Biochemist: A tyrosine sits on a loop of the target, a DUF2147 domain-containing protein from Paracoccaceae, and a 71-residue minibinder lies against it.

The target is: MPYLQHPILVAAITFALWSGLAHGDGLPGLWVTGPDYKGQVGHVSISPCGGALCGTVTRAFDEAGQPVKTPNVGKRVIWDVTGTGDGRYEGLMHISQLGATVRGTFELNGPRLKVRGCLGPVCQAQTWTRVE

The starting binder is: MKYEDLSPEEQEEWRRDFRIVVRFAKRLARRLGLDVDFDPDKPPPPDEVEKVERFLQRNGNLNLPDDDDEE

Here is the predicted structure of the unmutated complex.
Amino acid sequence: MPYLQHPILVAAITFALWSGLAHGDGLPGLWVTGPDYKGQVGHVSISPCGGALCGTVTRAFDEAGQPVKTPNVGKRVIWDVTGTGDGRYEGLMHISQLGATVRGTFELNGPRLKVRGCLGPVCQAQTWTRVE
Amino acid sequence: MKYEDLSPEEQEEWRRDFRIVVRFAKRLARRLGLDVDFDPDKPPPPDEVEKVERFLQRNGNLNLPDDDDEE
């Protein structure tokens, strides 16, 4: 019997490695903050701005989840944010209650963002949660 | 890093910054009807720093939605 027979159709060069969501969405997106002393939370939209990332408070909600208007709504409160590798970012944050701008760090972990800022010896961290 | 290991300039910056945070913490305590004995004019010893940090973490996270800077 001759061995030269039947074509072998080999399908399937897979391009599945080019899925667009290999590492989550990155820092840009919509984030909900931790509560303030009134139990209010805010939405912060992080998006590109001139080669860096910026964050603007787009909405605020009271403890019951109802929309409220606060002076920070519409305000850019985070700017000059750049990546430092491995889901970590650094930038500037304005803390209205202190009347101060501090350096902040942002560490992504899936749908969570650890936001940390220090003024002198006092530091705080919050976990923000991705909305979208 | 310990306060006493800082340069004199760094110590002054640290005291200024600590005073800012302590004044905010006292204003927040007043709004909440809480009694605190923070002193913004004292040097920031490690245990005082921790007390202020814990108070703020529990009561008044320095978050971004509230821009009320009144007394």

How do they meet?

Structural biologist: That tyrosine, Y37, meets the binder's first helix. Both binder helices contact the target's L119 to V122 turn, and the binder's tail runs across the strands bearing V77 and W128. Every structure and verdict on binding here is computed, not measured.

Biochemist: What does changing the binder's F to E at position 24 do?

Structural biologist: The mutant ranks far lower. F24, in the first helix, rests on the target's Q97 and L98, whereas E24 yields no reliable model of the complex. Replacing an aromatic ring with a charge beside leucine is probably costly.

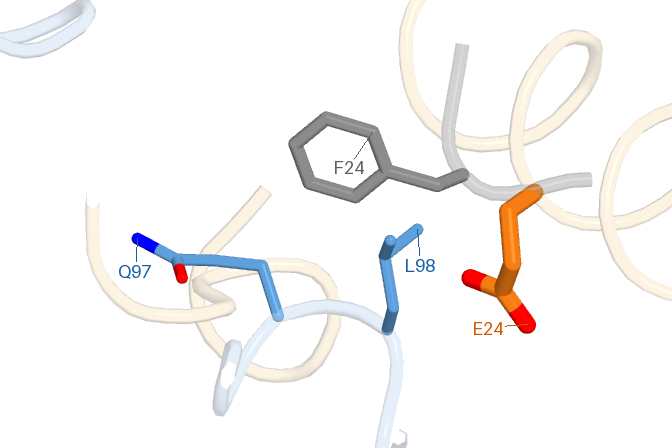
F to E at position 24, overlaid on the earlier pose, with the old side chain gray, the new one orange and target Q97 and L98 blue. These views use one predicted model apiece and draw its polar contacts as dashes; the text follows the consensus of the predictions, so the two can differ.

Biochemist: And R to A at position 31, with L to K at position 64?

Structural biologist: Predicted binding is much weaker. In the baseline, the best design so far, R31 hydrogen-bonds to the target's Y37, while L64 in the tail nestles among target V77, I78, I95 and W128. The mutant has no dependable pose. Burying lysine there looks unfavorable, but either change could be responsible.

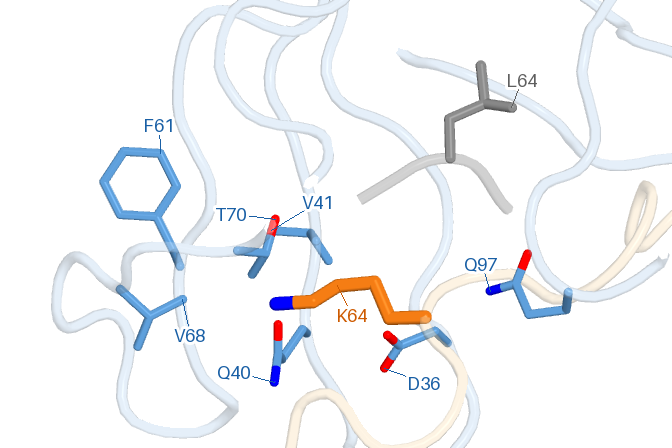
L to K at position 64, overlaid on the earlier pose, with target residues including D36, Q40, V41 and T70.

Biochemist: What about E to D at position 53?

Structural biologist: It is predicted to be severely damaging. From the second helix, E53 lies against target V122 and hydrogen-bonds to the backbone of C123. The mutant cannot be placed with confidence; aspartate keeps the charge but may lack the reach.

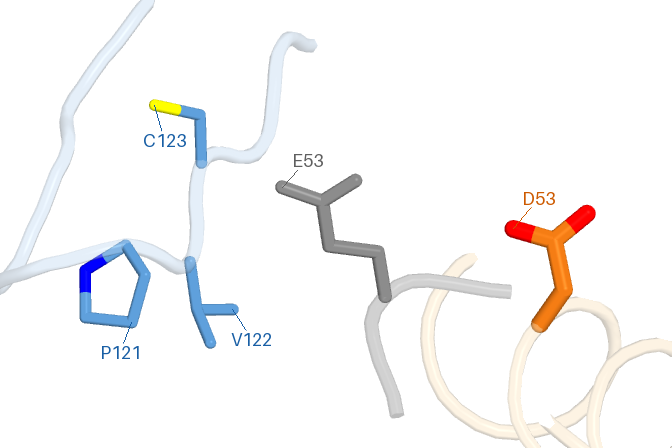
E to D at position 53, overlaid on the earlier pose, with target P121, V122 and C123.

Biochemist: L to V at position 28?

Structural biologist: The ranking is essentially unchanged. Valine still meets target Y37 from the first helix, so a smaller hydrophobic group seems sufficient, even though binder R31 loses its hydrogen bond to that tyrosine.

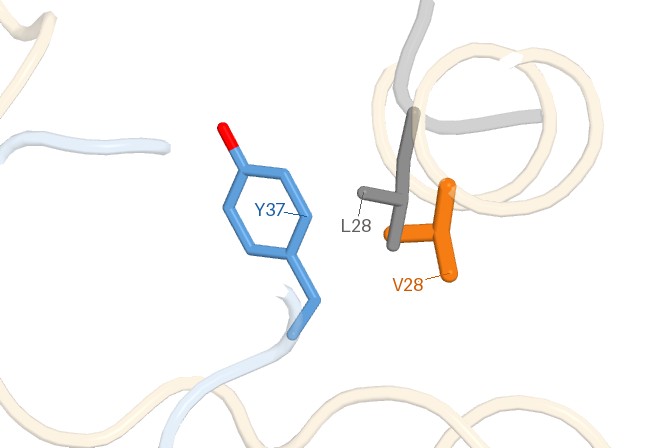
L to V at position 28, with target Y37.

Biochemist: How does L to V at position 64 fare?

Structural biologist: It is predicted to be tolerated. Valine gives up target I78 and I95 but adds V57, keeping V77, W128 and the backbone hydrogen bond to N72. The pocket apparently accepts either aliphatic shape. The baseline stays.

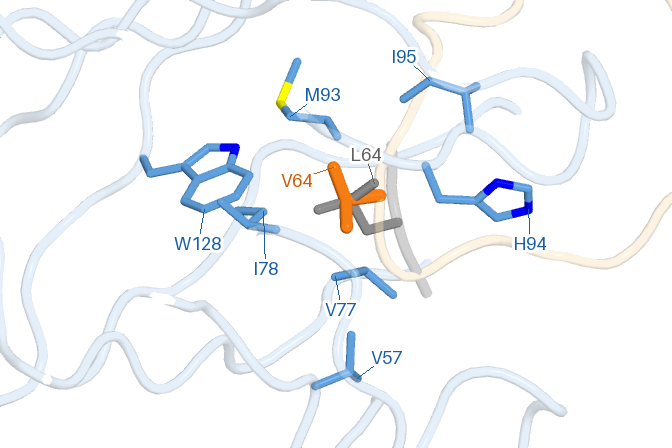
L to V at position 64, with target residues including V57, V77, I78, I95 and W128.

Biochemist: Suppose P to K at position 44 accompanies E to D at position 53.

Structural biologist: That mutant ranks lower. Neither residue at loop position 44 makes a lasting target contact. D53 only grazes target V122, C123 and Q124, without the hydrogen bond to C123, which fits the idea that it is too short.

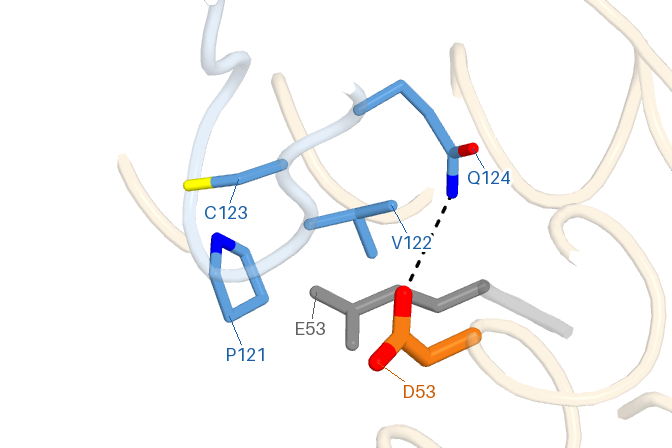
E to D at position 53, with target P121, V122, C123 and Q124.

Biochemist: N to T at position 61?

Structural biologist: Predicted binding stays about level. N61, in the loop after the second helix, leans on target Q126; threonine merely brushes Q124. The Q126 contact seems dispensable.

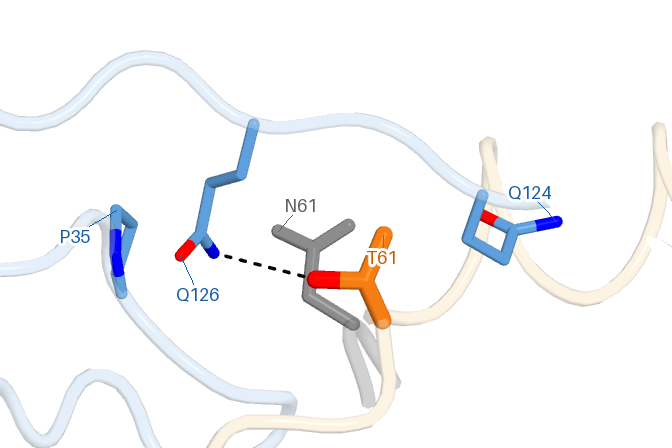
N to T at position 61, with target P35, Q124 and Q126.

Biochemist: What of L to W at position 62, with P to I at position 65?

Structural biologist: The pair is predicted to strengthen binding and becomes the baseline. In the tail, W62 covers target I95, L98 and Q124 with a broader surface than leucine, though it loses the backbone hydrogen bond to Q124. P65 contacted G42; isoleucine also reaches Q40, V41 and V57, and its backbone hydrogen-bonds to T70. Binder F24 and N61 also pick up target Y37. Fuller hydrophobic packing plausibly helps, but neither change can be credited alone.

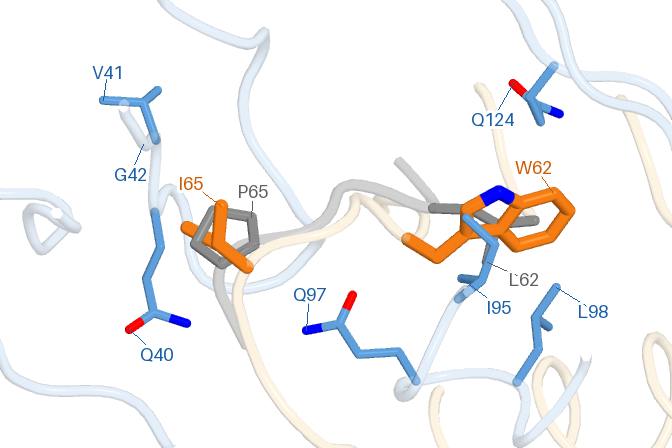
L to W at position 62 and P to I at position 65, with target Q40, V41, G42, I95, Q97, L98 and Q124.

Biochemist: F to Q at position 24?

Structural biologist: This is predicted to weaken binding. Glutamine keeps target Q97 and L98 but loses Y37, as do binder R31 and N61. Since a neutral polar residue also falls short, the ring's nonpolar surface probably matters, beyond simply avoiding a charge.

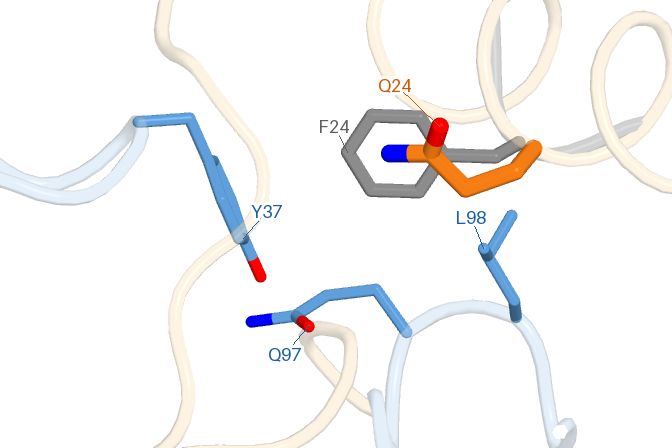
F to Q at position 24, with target Y37, Q97 and L98.

Biochemist: And E to K at position 53, with G to A at position 60?

Structural biologist: Together they are predicted to be damaging. Lysine still lies on target V122 but hydrogen-bonds to the backbone of P121 instead of C123. In the loop, A60 presses on target Y37, which glycine hardly reached. Losing the C123 bond may again matter, although alanine's share is unknown.

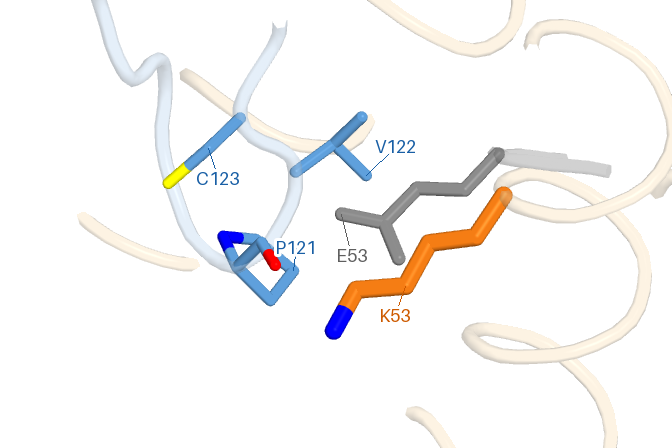
E to K at position 53, with target P121, V122 and C123.

Biochemist: L to H at position 64?

Structural biologist: Predicted binding is weaker. Histidine retains target V77, M93 and W128 but loses I78, I95 and the backbone hydrogen bond to N72. Valine also lost both isoleucines without penalty, so the ring's polarity or the missing bond is the likelier cause.

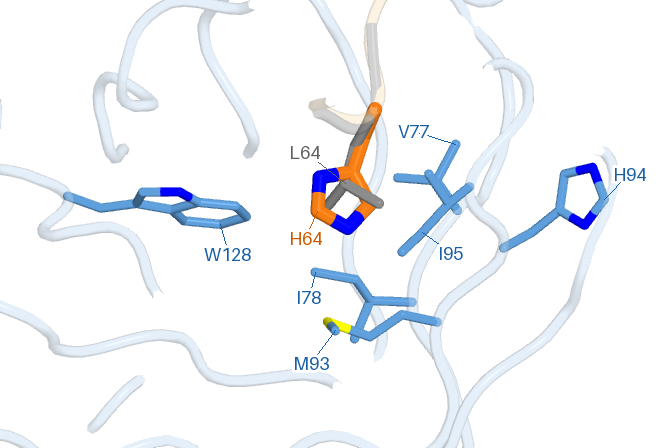
L to H at position 64, with target V77, I78, M93, H94, I95 and W128.

Biochemist: How about V to A at position 49?

Structural biologist: It ranks about the same. Alanine in the second helix still reaches target P121, suggesting that little bulk is needed there.

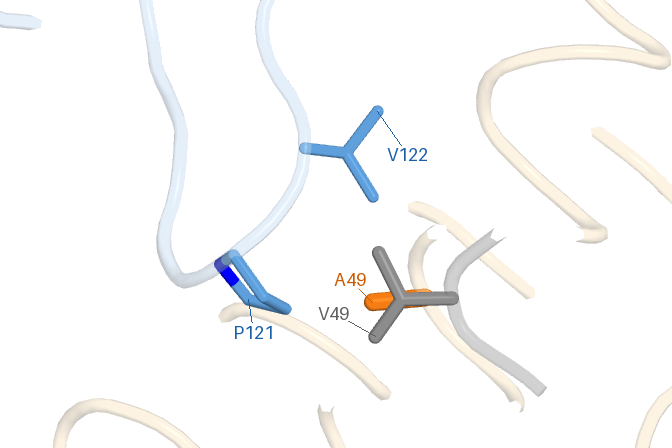
V to A at position 49, with target P121 and V122.

Biochemist: F to W at position 18?

Structural biologist: The change is predicted to be neutral. Either ring extends from the first helix onto target P121 and V122, and the larger one finds no new partner. The baseline holds.

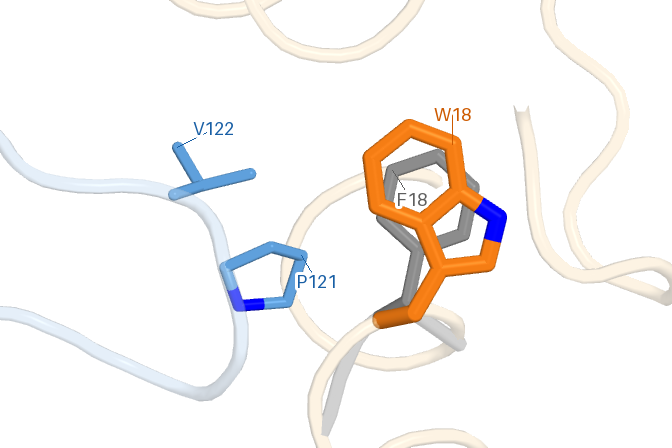
F to W at position 18, with target P121 and V122.

Biochemist: I to Y at position 20?

Structural biologist: The mutant ranks lower. I20, in the first helix, spans target L98 and L119, while tyrosine keeps only L119. A compact aliphatic group presumably fits between the leucines better than a long ring with a polar tip.

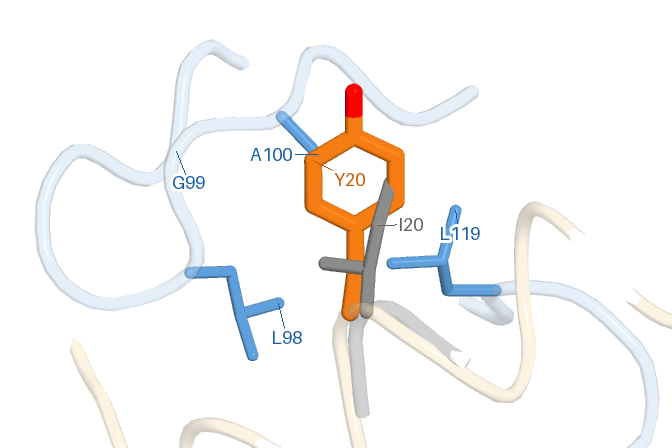
I to Y at position 20, with target L98, G99, A100 and L119.

Biochemist: What happens with P to R at position 45?

Structural biologist: It is predicted to be advantageous and joins the baseline. Neither residue at this loop position holds a steady target contact, and binder D17 even loses its hydrogen bond to the target's G120 backbone. The contacts do not explain the gain.

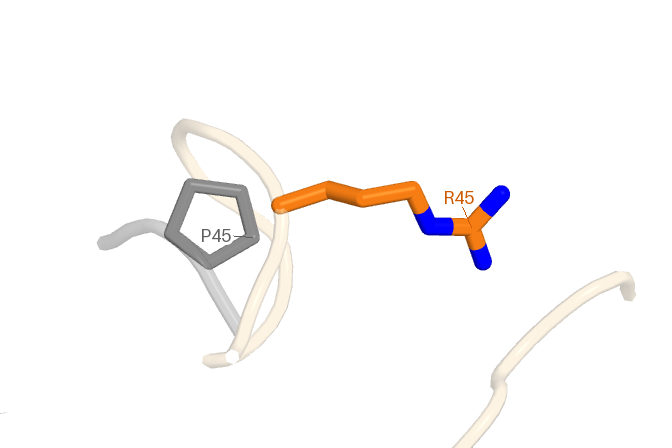
P to R at position 45, with the old binder overlaid on the new pose and no target residue near enough to draw.

Biochemist: And N to G at position 61?

Structural biologist: Predicted binding is stronger, so glycine is kept. It gives up hydrogen bonds to target Y37 and Q124, only skimming Q97 and Q124. Meanwhile, binder D17 and R27 gain hydrogen bonds to the backbones of target G120 and Q97, and V49 reaches V122, although F18 loses P121 and F24 loses Y37. Glycine's flexibility, which threonine lacks, may let the binder settle differently.

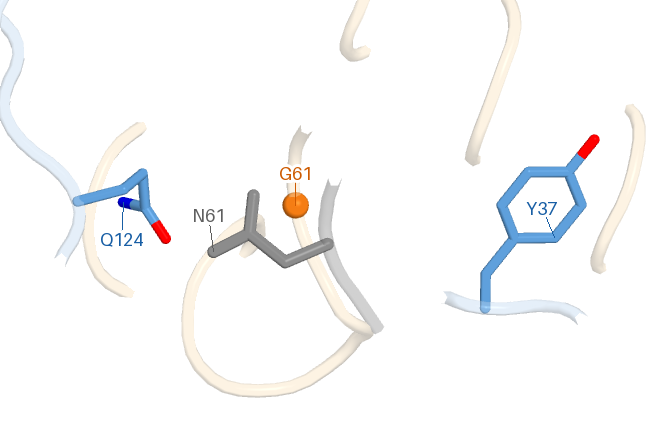
N to G at position 61, with target Y37 and Q124.

Biochemist: Which design comes out best overall?

Structural biologist: The one carrying R45, G61, W62 and I65. It ranks far higher than the start, and its interface is confidently predicted.

Its sequence is: MKYEDLSPEEQEEWRRDFRIVVRFAKRLARRLGLDVDFDPDKPPRPDEVEKVERFLQRNGGWNLIDDDDEE

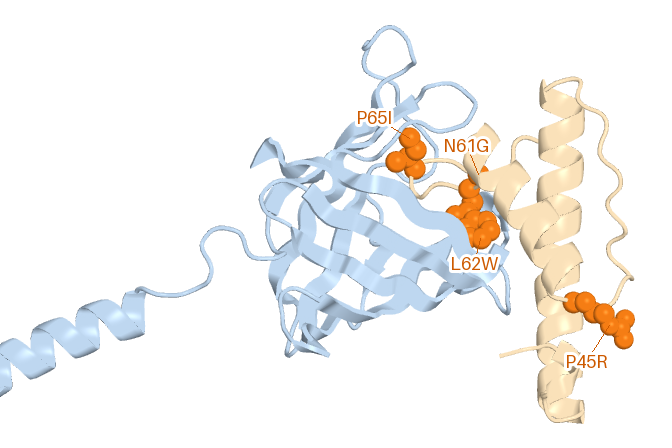
The final complex, with the target pale blue, the binder pale orange and side chains that differ from the start as orange spheres.

Biochemist: So what does this target want from a binder?

Structural biologist: The predictions favor hydrophobic packing reinforced by hydrogen bonds to the target's backbone. On the binder's helices, that means isoleucine at 20 between target L98 and L119, phenylalanine at 24 on Q97 and L98, and glutamate at 53 reaching C123. In the tail, they favor flexible glycine at 61, leucine or valine at 64 against target V77 and W128, and tryptophan at 62 paired with isoleucine at 65. Arginine at 45 is favored for unclear reasons, while 18, 28 and 49 allow modest hydrophobic swaps. They argue against polar residues at 24 or 64, tyrosine at 20, and shortening the side chain at 53.